The target was an anti-sigma factor antagonist: MNMNKNEKFTATTQVENGTCTVYLRGELDLSVAQDFRQVMEPLAVNEKQDLVMNLKDLKYIDSTGIGILLSILKTRHGMAAGFLVTEVPDQIQKLFDMTGIAKFFAAQENTQ

The starting antibody Fv, with its heavy (H:) and light (L:) chains each numbered sequentially, was: VH: QVQLQESGPGLVKPSQTLSLTCSFSGFSPDESDARDGWIRQPSGKGLEWLAYIFYSGKTSYNPSLKSRLTISKDTSKNQVSLKITSVTAADTAVYFCARTTLSMRTYWGQGTLVTVSS VL: DIQMTQSTSSLSASVGDRVTITCRASQRISIRLAWYQQKPGKAVKLLIYYISRLASGVPSRFSGSGSGTDYTLTISSLQQEDFATYFCQQSYNRTVTFGQGTKLEIK

This is the structural model for those sequences.
């Protein structure tokens, strides 16, 4: 379930009411990519749950990490299964904007 | 400038097969990984989803109509087609095609009226 | 089969009003709730997806909320161009159903 053996990066899951939320913490880069892919693979293909990636505590992401998120998005879209990225920190959002991938991840929430 | 254009017969006799085609133009290459579908609206009534087809070729159908529906895609012509067999007056509606991209942009055509009448 | 119910078929309001349109699902649908706008002679437009996510190009006066089986679309300050029919839509378990629609008429 969780990859918490490396203090550099953790991915912790919580399932509630048909939604699986994955909380990313720390630095997601090439050095943790294989373990992250392995944790995410069964979650990405589970069409009975919506998948939420919470980035609140993510401090860094590189092109490898972005590539993994995009791969999950394509898998989920091909199954019409929900995929949502939430609580993107400002500096991660700026990276998404500069690389042109923001359109895939962070639509604005508007609850008011 | 993105366009979706529905094309259909206008009038179909009961028991025949209704064939519809949606032509897509103006989409960028990164919008090709999309899900395309058909929705209909009888006069003065609500929207009824019929089918989706995904860029992978996978399909999904409205369960109440599944035995009568076939959706297909011709990527070389940028077209998505729908067939409805054994039509009745209940199939009279405006038929819309729609595309939803990976970025959740959704585009609908303006619709084409199909009337089922003797 | 998941039914989506919009109990109000029409609603009248004035420019500048706060308007709320409601939708109820017959079962839990997770985050798979969207709102669409339909105007006569115009293409249908996606407003909100995943309950509260604002679609590209949609004014911020539109907002969505809800949980469980009850959902709302809110227009915080109604504009002349917001006269339309509004549909909620669920897309849970590869099926799609729409609510019956709520026609918003300007007084």
């Amino acid at each position: 379930m969780n990859m918490n053996k490396n203090e550099k990066f953790t991915a912790t899951t919580q399932v509630e009411n048909g939604t699986c939320t994955v909380y990313l913490r720390g630095e997601l880069d090439l050095s943790v990519a294989q373990d992250f892919r392995q944790v995410m693979e069964p979650l990405a293909v589970n069409e009975k749950q919506d998948l939420v990636m919470n980035l609140k505590d993510l401090k860094y992401i590189d092109s490898t990490g972005i590539g993994i998120l995009l791969s999950i998005l394509k898998t989920r879209h091909g199954m019409a299964a929900g995929f949502l990225v939430t609580e993107v920190p400002d500096q991660i959002q700026k990276l998404f904007d500069m690389t042109g991938i923001a359109k895939f991840f962070a639509a604005q929430e508007n609850t008011q | 400038q993105v366009q979706l254009q529905e094309s259909g017969p206008g009038l179909v006799k009961p028991s025949q097969t209704l064939s519809l085609t949606c032509s897509f133009s103006g989409f960028s290459p990164d919008e090709s990984d999309a899900r395309d579908g058909w929705i209909r609206q009888p006069s003065g009534k609500g929207l009824e989803w019929l089918a989706y087809i995904f860029y992978s070729g996978k399909t999904s159908y409205n369960p109440s109509l599944k035995s009568r529906l076939t959706i297909s895609k011709d990527t070389s012509k940028n077209q998505v087609s729908l067939k409805i067999t054994s039509v009745t007056a209940a199939d009279t509606a405006v038929y819309f095609c729609a595309r939803t991209t990976l970025s959740m942009r959704t585009y609908w055509g303006q619709g084409t009226l199909v009337t089922v009448s003797s | 089969d998941i039914q989506m119910t919009q109990s109000t078929s029409s609603l009248s309001a004035s420019v500048g009003d706060r308007v709320t349109i409601t939708c109820r699902a017959s079962q839990r649908i997770s985050i798979r709730l969207a709102w669409y706008q339909q105007k006569p002679g115009k293409a249908v437009k996606l407003l909100i997806y995943y309950i509260s996510r604002l679609a590209s190009g949609v004014p911020s006066r539109f907002s969505g909320s809800g949980s469980g089986t009850d959902y709302t679309l809110t227009i915080s300050s109604l504009q002349q161009e917001d006269f339309a029919t509004y549909f909620c839509q669920q897309s849970y378990n590869r099926t799609v159903t729409f609510g019956q629609g709520t026609k918003l008429e300007i007084k």

All structures and binding outcomes here were computed, not measured.

The first variant changed H:Arg35 to Leu in CDR-H1, where the arginine had only grazed the target's His77 and Ala80 (target residues carry no prefix). The predicted verdict was that binding worsened. Leucine kept just a faint touch on His77, and new contacts elsewhere, with Gly78 and Met79, did not compensate. Arginine's reach or polarity may have mattered more than its sparse contacts suggested, and it was retained.

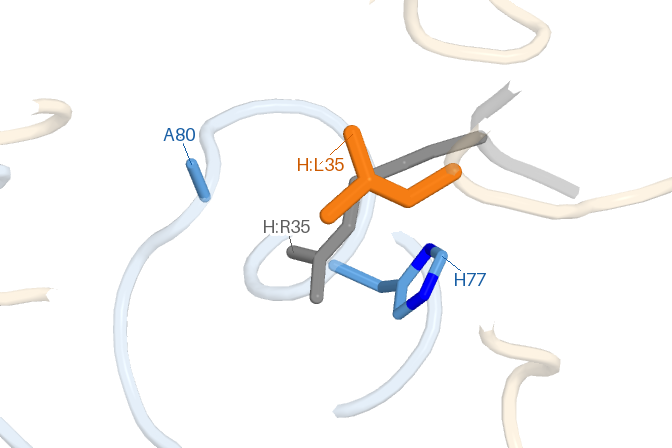
H:Arg35 to Leu beside His77 and Ala80, with the old side chain gray, the new one orange and target residues blue. The close-ups each come from a single predicted structure, whose polar contacts are dashed; the text counts only contacts that most of the models share.

Also in CDR-H1, H:Asp33 to Glu lengthened a side chain that formed a salt bridge with Lys74. For this variant, modelled binding probably persisted unchanged. Glutamate made the same bridge, suggesting that the flexible lysine could meet an acid of either length. The starting sequence remained the best design so far.

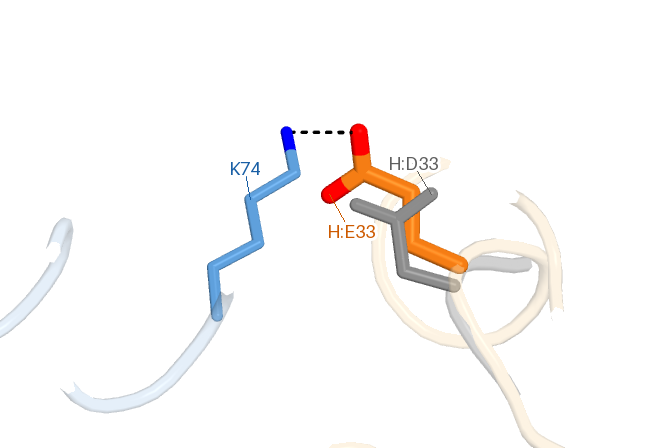
H:Asp33 to Glu, with the target's Lys74.

Over in CDR-L2, L:Arg53 to Lys replaced a residue that lay against Leu84, Ala107 and Glu109 and hydrogen-bonded to the backbone of Ala107. This substitution was expected to lower affinity, and it was dropped. Lysine rested on Ala106, Ala107 and Glu109, but lost Leu84 and the hydrogen bond, while neighboring L:Leu54 lost its backbone bond to Gln108. Positive charge alone was apparently not enough here.

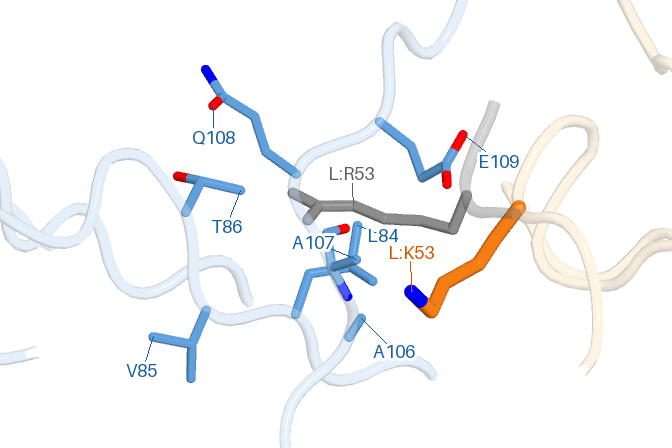
L:Arg53 to Lys among the target's Leu84, Ala106, Ala107 and Glu109.

In CDR-H2, H:Phe54 to Tyr added a hydroxyl to a ring that sat against Gly78 and Ala80. Per the model, this probably left recognition of the target intact. Tyrosine kept both contacts. H:Ser56 gained a hydrogen bond to Gly78 and H:Lys58 a salt bridge to Glu47, but H:Thr100 and H:Thr101 lost their backbone bonds to His77. The gains and losses may have cancelled, and the substitution was not kept.

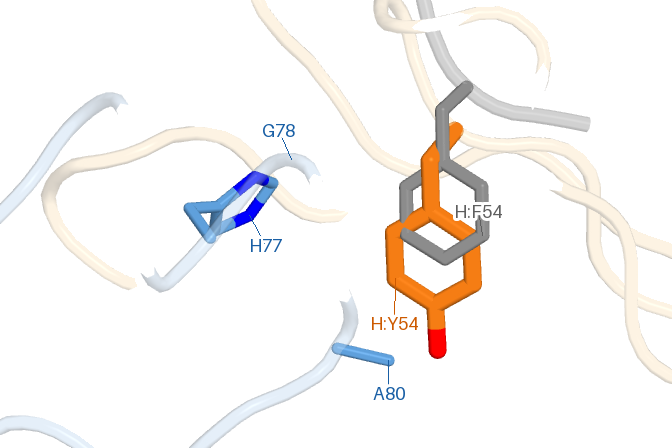
H:Phe54 to Tyr near the target's His77, Gly78 and Ala80.

The next variant, L:Arg53 to Asn, put a short, neutral amide where arginine had spanned Leu84, Ala107 and Glu109. Modelled in complex with the target, it was seemingly a weaker binder. Asparagine scarcely reached Leu84 and Ala107, and L:Tyr50 came away from Gly82. The side chain was probably too small to cover this surface, so arginine stayed.

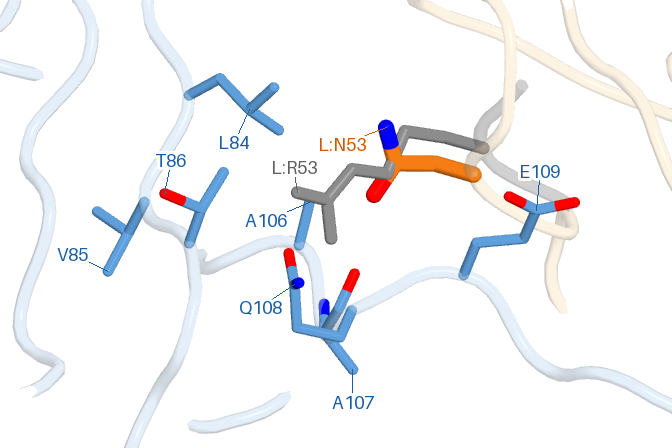
L:Arg53 to Asn facing the target's Leu84, Ala107 and Glu109.

In the framework just before CDR-L2, L:Tyr49 to Pro replaced a residue that merely brushed Ala107. The computed verdict was weaker binding, and tyrosine was retained. Proline made no lasting contact with the target, and although some contacts formed elsewhere, H:Thr101 lost its bond to His77 and L:Arg32 its packing against Ala81. Proline restricts the backbone and lacks an amide hydrogen, so it may have disturbed the support for the binding loops.

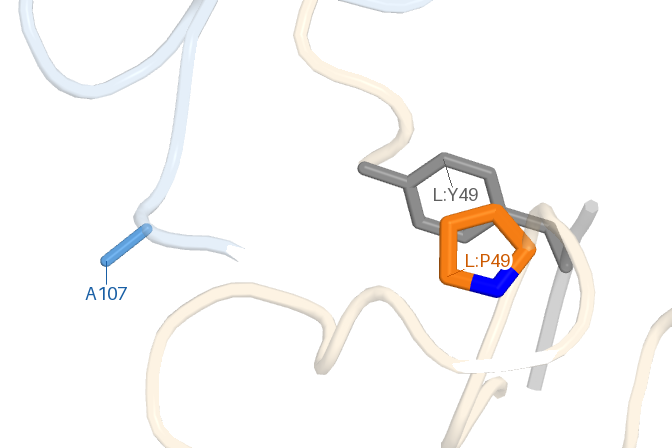
L:Tyr49 to Pro, with the target's Ala107.

Then L:Arg53 to Tyr placed an aromatic ring where arginine had touched Leu84, Ala107 and Glu109. This substitution was expected to raise affinity, and the variant became the best design so far. Tyrosine gave up the hydrogen bond to Ala107, but packed against all three residues and added Gln108, while L:Ser52 settled against Glu109. Taken with lysine and asparagine, this suggested that the site rewarded a broad, flat group able to cover Leu84, with no need for a charge.

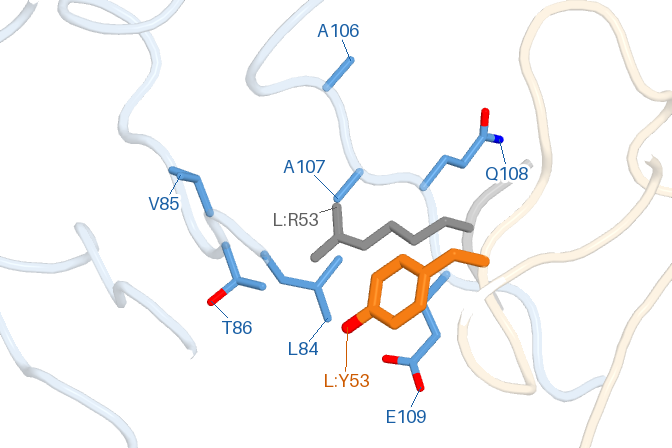
L:Arg53 to Tyr among the target's Leu84, Ala107, Gln108 and Glu109.

On that background, H:Phe54 to Ala removed a ring that now contacted His77, Gly78 and Ala80. Per the model, this probably enhanced recognition, and it was carried forward. Alanine touched only Gly78, but H:Arg35 and H:Tyr55 now packed against His77, and H:Tyr52 against Ala80, although a few other contacts were lost. A small residue may have let its neighbors approach the target in a way that neither phenylalanine nor tyrosine allowed.

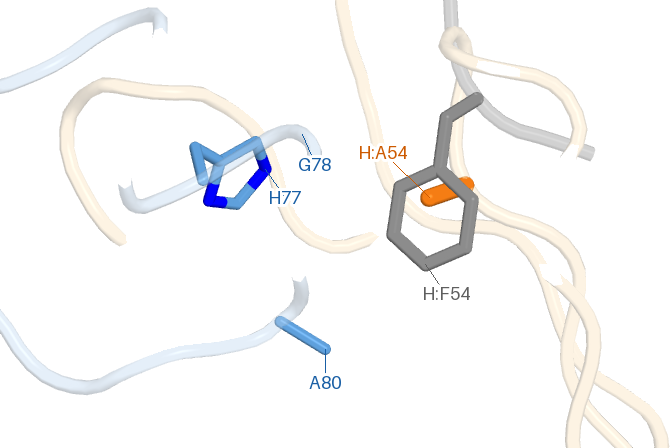
H:Phe54 to Ala near the target's His77, Gly78 and Ala80.

In CDR-L1, L:Ser30 to Asn replaced a residue that hydrogen-bonded to Thr19 and Asp50. In the modelled complex, this variant was seemingly a stronger binder, and it became the best design so far. Asparagine bonded to the backbone of Lys48 instead. Across the interface, H:Arg35 and H:Thr101 gained hydrogen bonds to His77, while H:Ser56 let go of Gly78. The benefit may have come from a small shift in how the whole antibody sat.

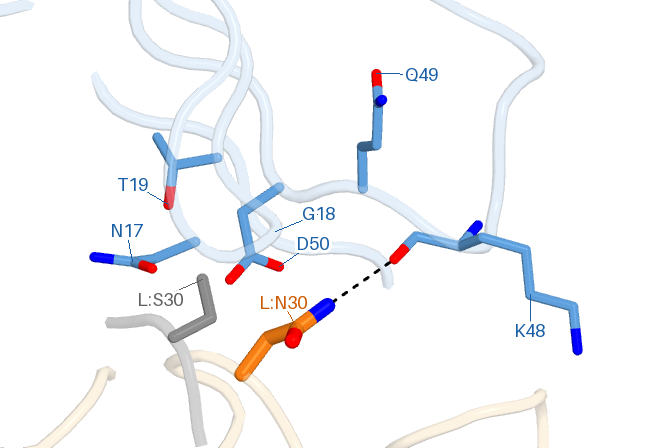
L:Ser30 to Asn beside the target's Thr19, Lys48 and Asp50.

At the same position, L:Asn30 to Glu exchanged the amide bonded to Lys48 for an acid. For this variant, predicted binding probably stayed as it was, and asparagine was kept. Glutamate lay against Gly18 and Asp50, close to the latter's negative charge. The Lys48 bond therefore looked dispensable, perhaps because the new packing offset both its loss and the repulsion.

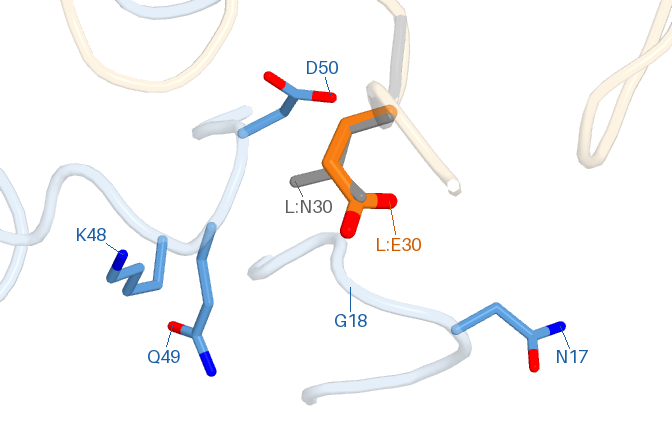
L:Asn30 to Glu beside the target's Gly18, Lys48 and Asp50.

In CDR-L3, L:Arg94 to Gly removed a side chain that leaned on Glu47 and formed a salt bridge with it. The substitution was expected to leave affinity intact, and it was not adopted. Glycine lost Glu47 and only skimmed Met79. The bridge probably contributed little, as can happen when water competes well for both charges.

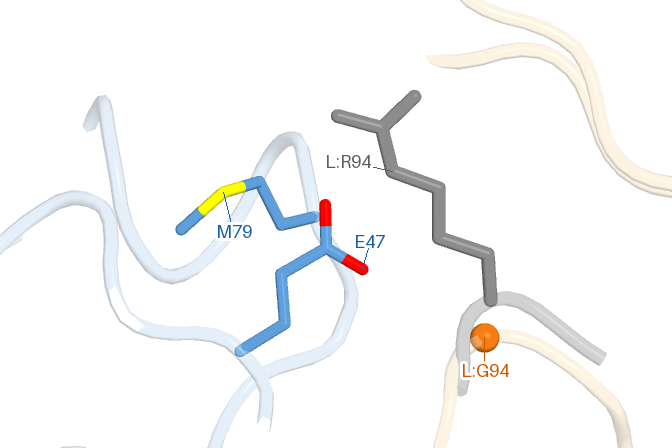
L:Arg94 to Gly, with the target's Glu47 and Met79.

Back in CDR-L2, L:Leu54 to Thr altered a residue that touched Asn110 and shared a backbone-to-backbone hydrogen bond with Gln108. According to the model, recognition was probably unaffected. Threonine lost the Asn110 contact but kept the bond, suggesting that the main chain did the useful work here. Leucine stayed in place.

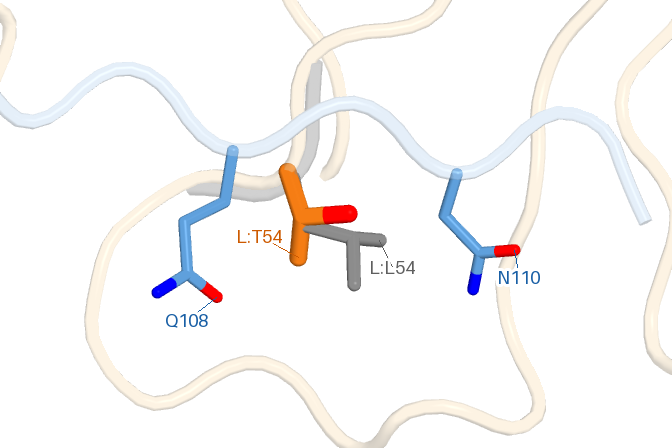
L:Leu54 to Thr alongside the target's Gln108 and Asn110.

In CDR-H2, H:Tyr55 to Glu replaced a ring that rested on Lys74 and hydrogen-bonded to its backbone. Modelled with the target, this variant was seemingly no different as a binder, and tyrosine was retained. Glutamate found no stable partner, not even the oppositely charged Lys74. The contacts did not explain why the loss was tolerated.

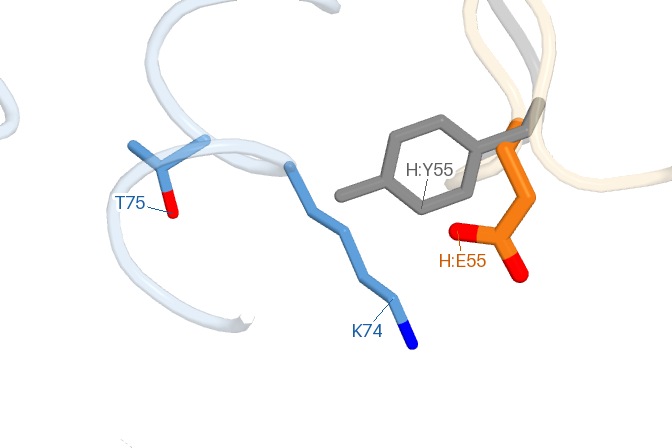
H:Tyr55 to Glu near the target's Lys74 and Thr75.

In CDR-L2, L:Tyr50 to His changed a residue that covered Gly82 and Leu84 and hydrogen-bonded to the backbone of Phe83. The predicted verdict was that binding worsened, so the variant was set aside. Histidine kept both packing contacts but lost the bond, and new hydrogen bonds from H:Tyr52 to Met79 and L:Tyr53 to Glu109 did not make up for it. The smaller ring probably could not reach where tyrosine's hydroxyl had.

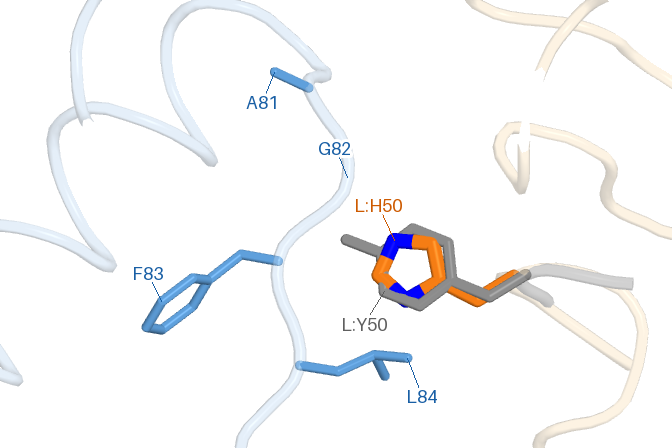
L:Tyr50 to His against the target's Gly82, Phe83 and Leu84.

In CDR-L3, L:Arg94 to Asn put a neutral amide in place of Glu47's salt-bridge partner. For this variant, computed binding probably held steady, and arginine stayed. Asparagine formed a hydrogen bond with Glu47 instead. As with glycine, the result suggested that this position did not need a positive charge.

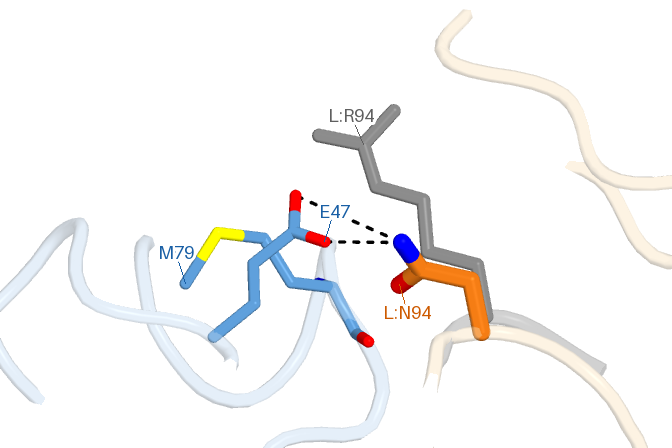
L:Arg94 to Asn, with the target's Glu47 and Met79.

The best design overall combined L:Arg53 to Tyr, H:Phe54 to Ala and L:Ser30 to Asn. It was predicted to bind far better than the start, and its interface was modelled with confidence. Its sequence was: VH: QVQLQESGPGLVKPSQTLSLTCSFSGFSPDESDARDGWIRQPSGKGLEWLAYIAYSGKTSYNPSLKSRLTISKDTSKNQVSLKITSVTAADTAVYFCARTTLSMRTYWGQGTLVTVSS VL: DIQMTQSTSSLSASVGDRVTITCRASQRINIRLAWYQQKPGKAVKLLIYYISYLASGVPSRFSGSGSGTDYTLTISSLQQEDFATYFCQQSYNRTVTFGQGTKLEIK

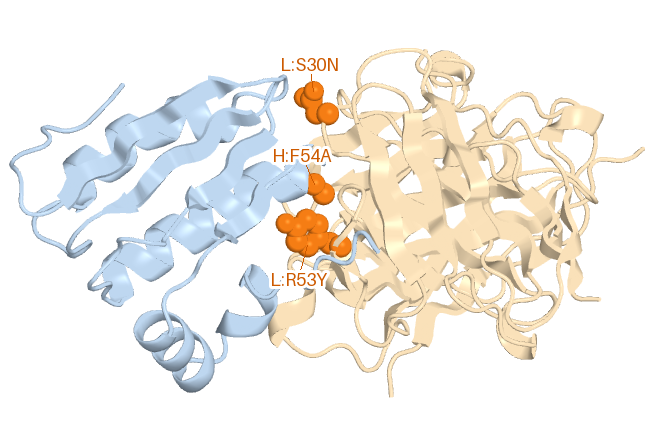
The whole final complex, with the target pale blue, the binder pale orange and the side chains that differ from the start as orange spheres.

So what did this target want from a binder? In CDR-L2, the predictions favored broad side chains over Leu84: a tyrosine at L:50 that also reached the backbone of Phe83, and another at L:53 lying along Ala107 to Glu109. On the heavy chain, they favored a small residue at H:54, facing Gly78, and the long, polar H:Arg35 beside His77. At L:30, asparagine was preferred to serine, with glutamate doing about as well, and either acid served at H:33 opposite Lys74.

The modelled interface also rested on contacts that no substitution tested directly. H:Leu102 lay against Lys74, His77 and Phe104, H:Asp30 paired with Lys103, L:Arg32 paired with Asp50, and the light chain's backbone hydrogen-bonded to Asn110. The side chains at L:54, L:94 and H:55 touched the target too, yet tolerated the replacements tried. What the predictions advised against was lysine or asparagine at L:53, histidine at L:50, leucine at H:35 and proline in the framework at L:49.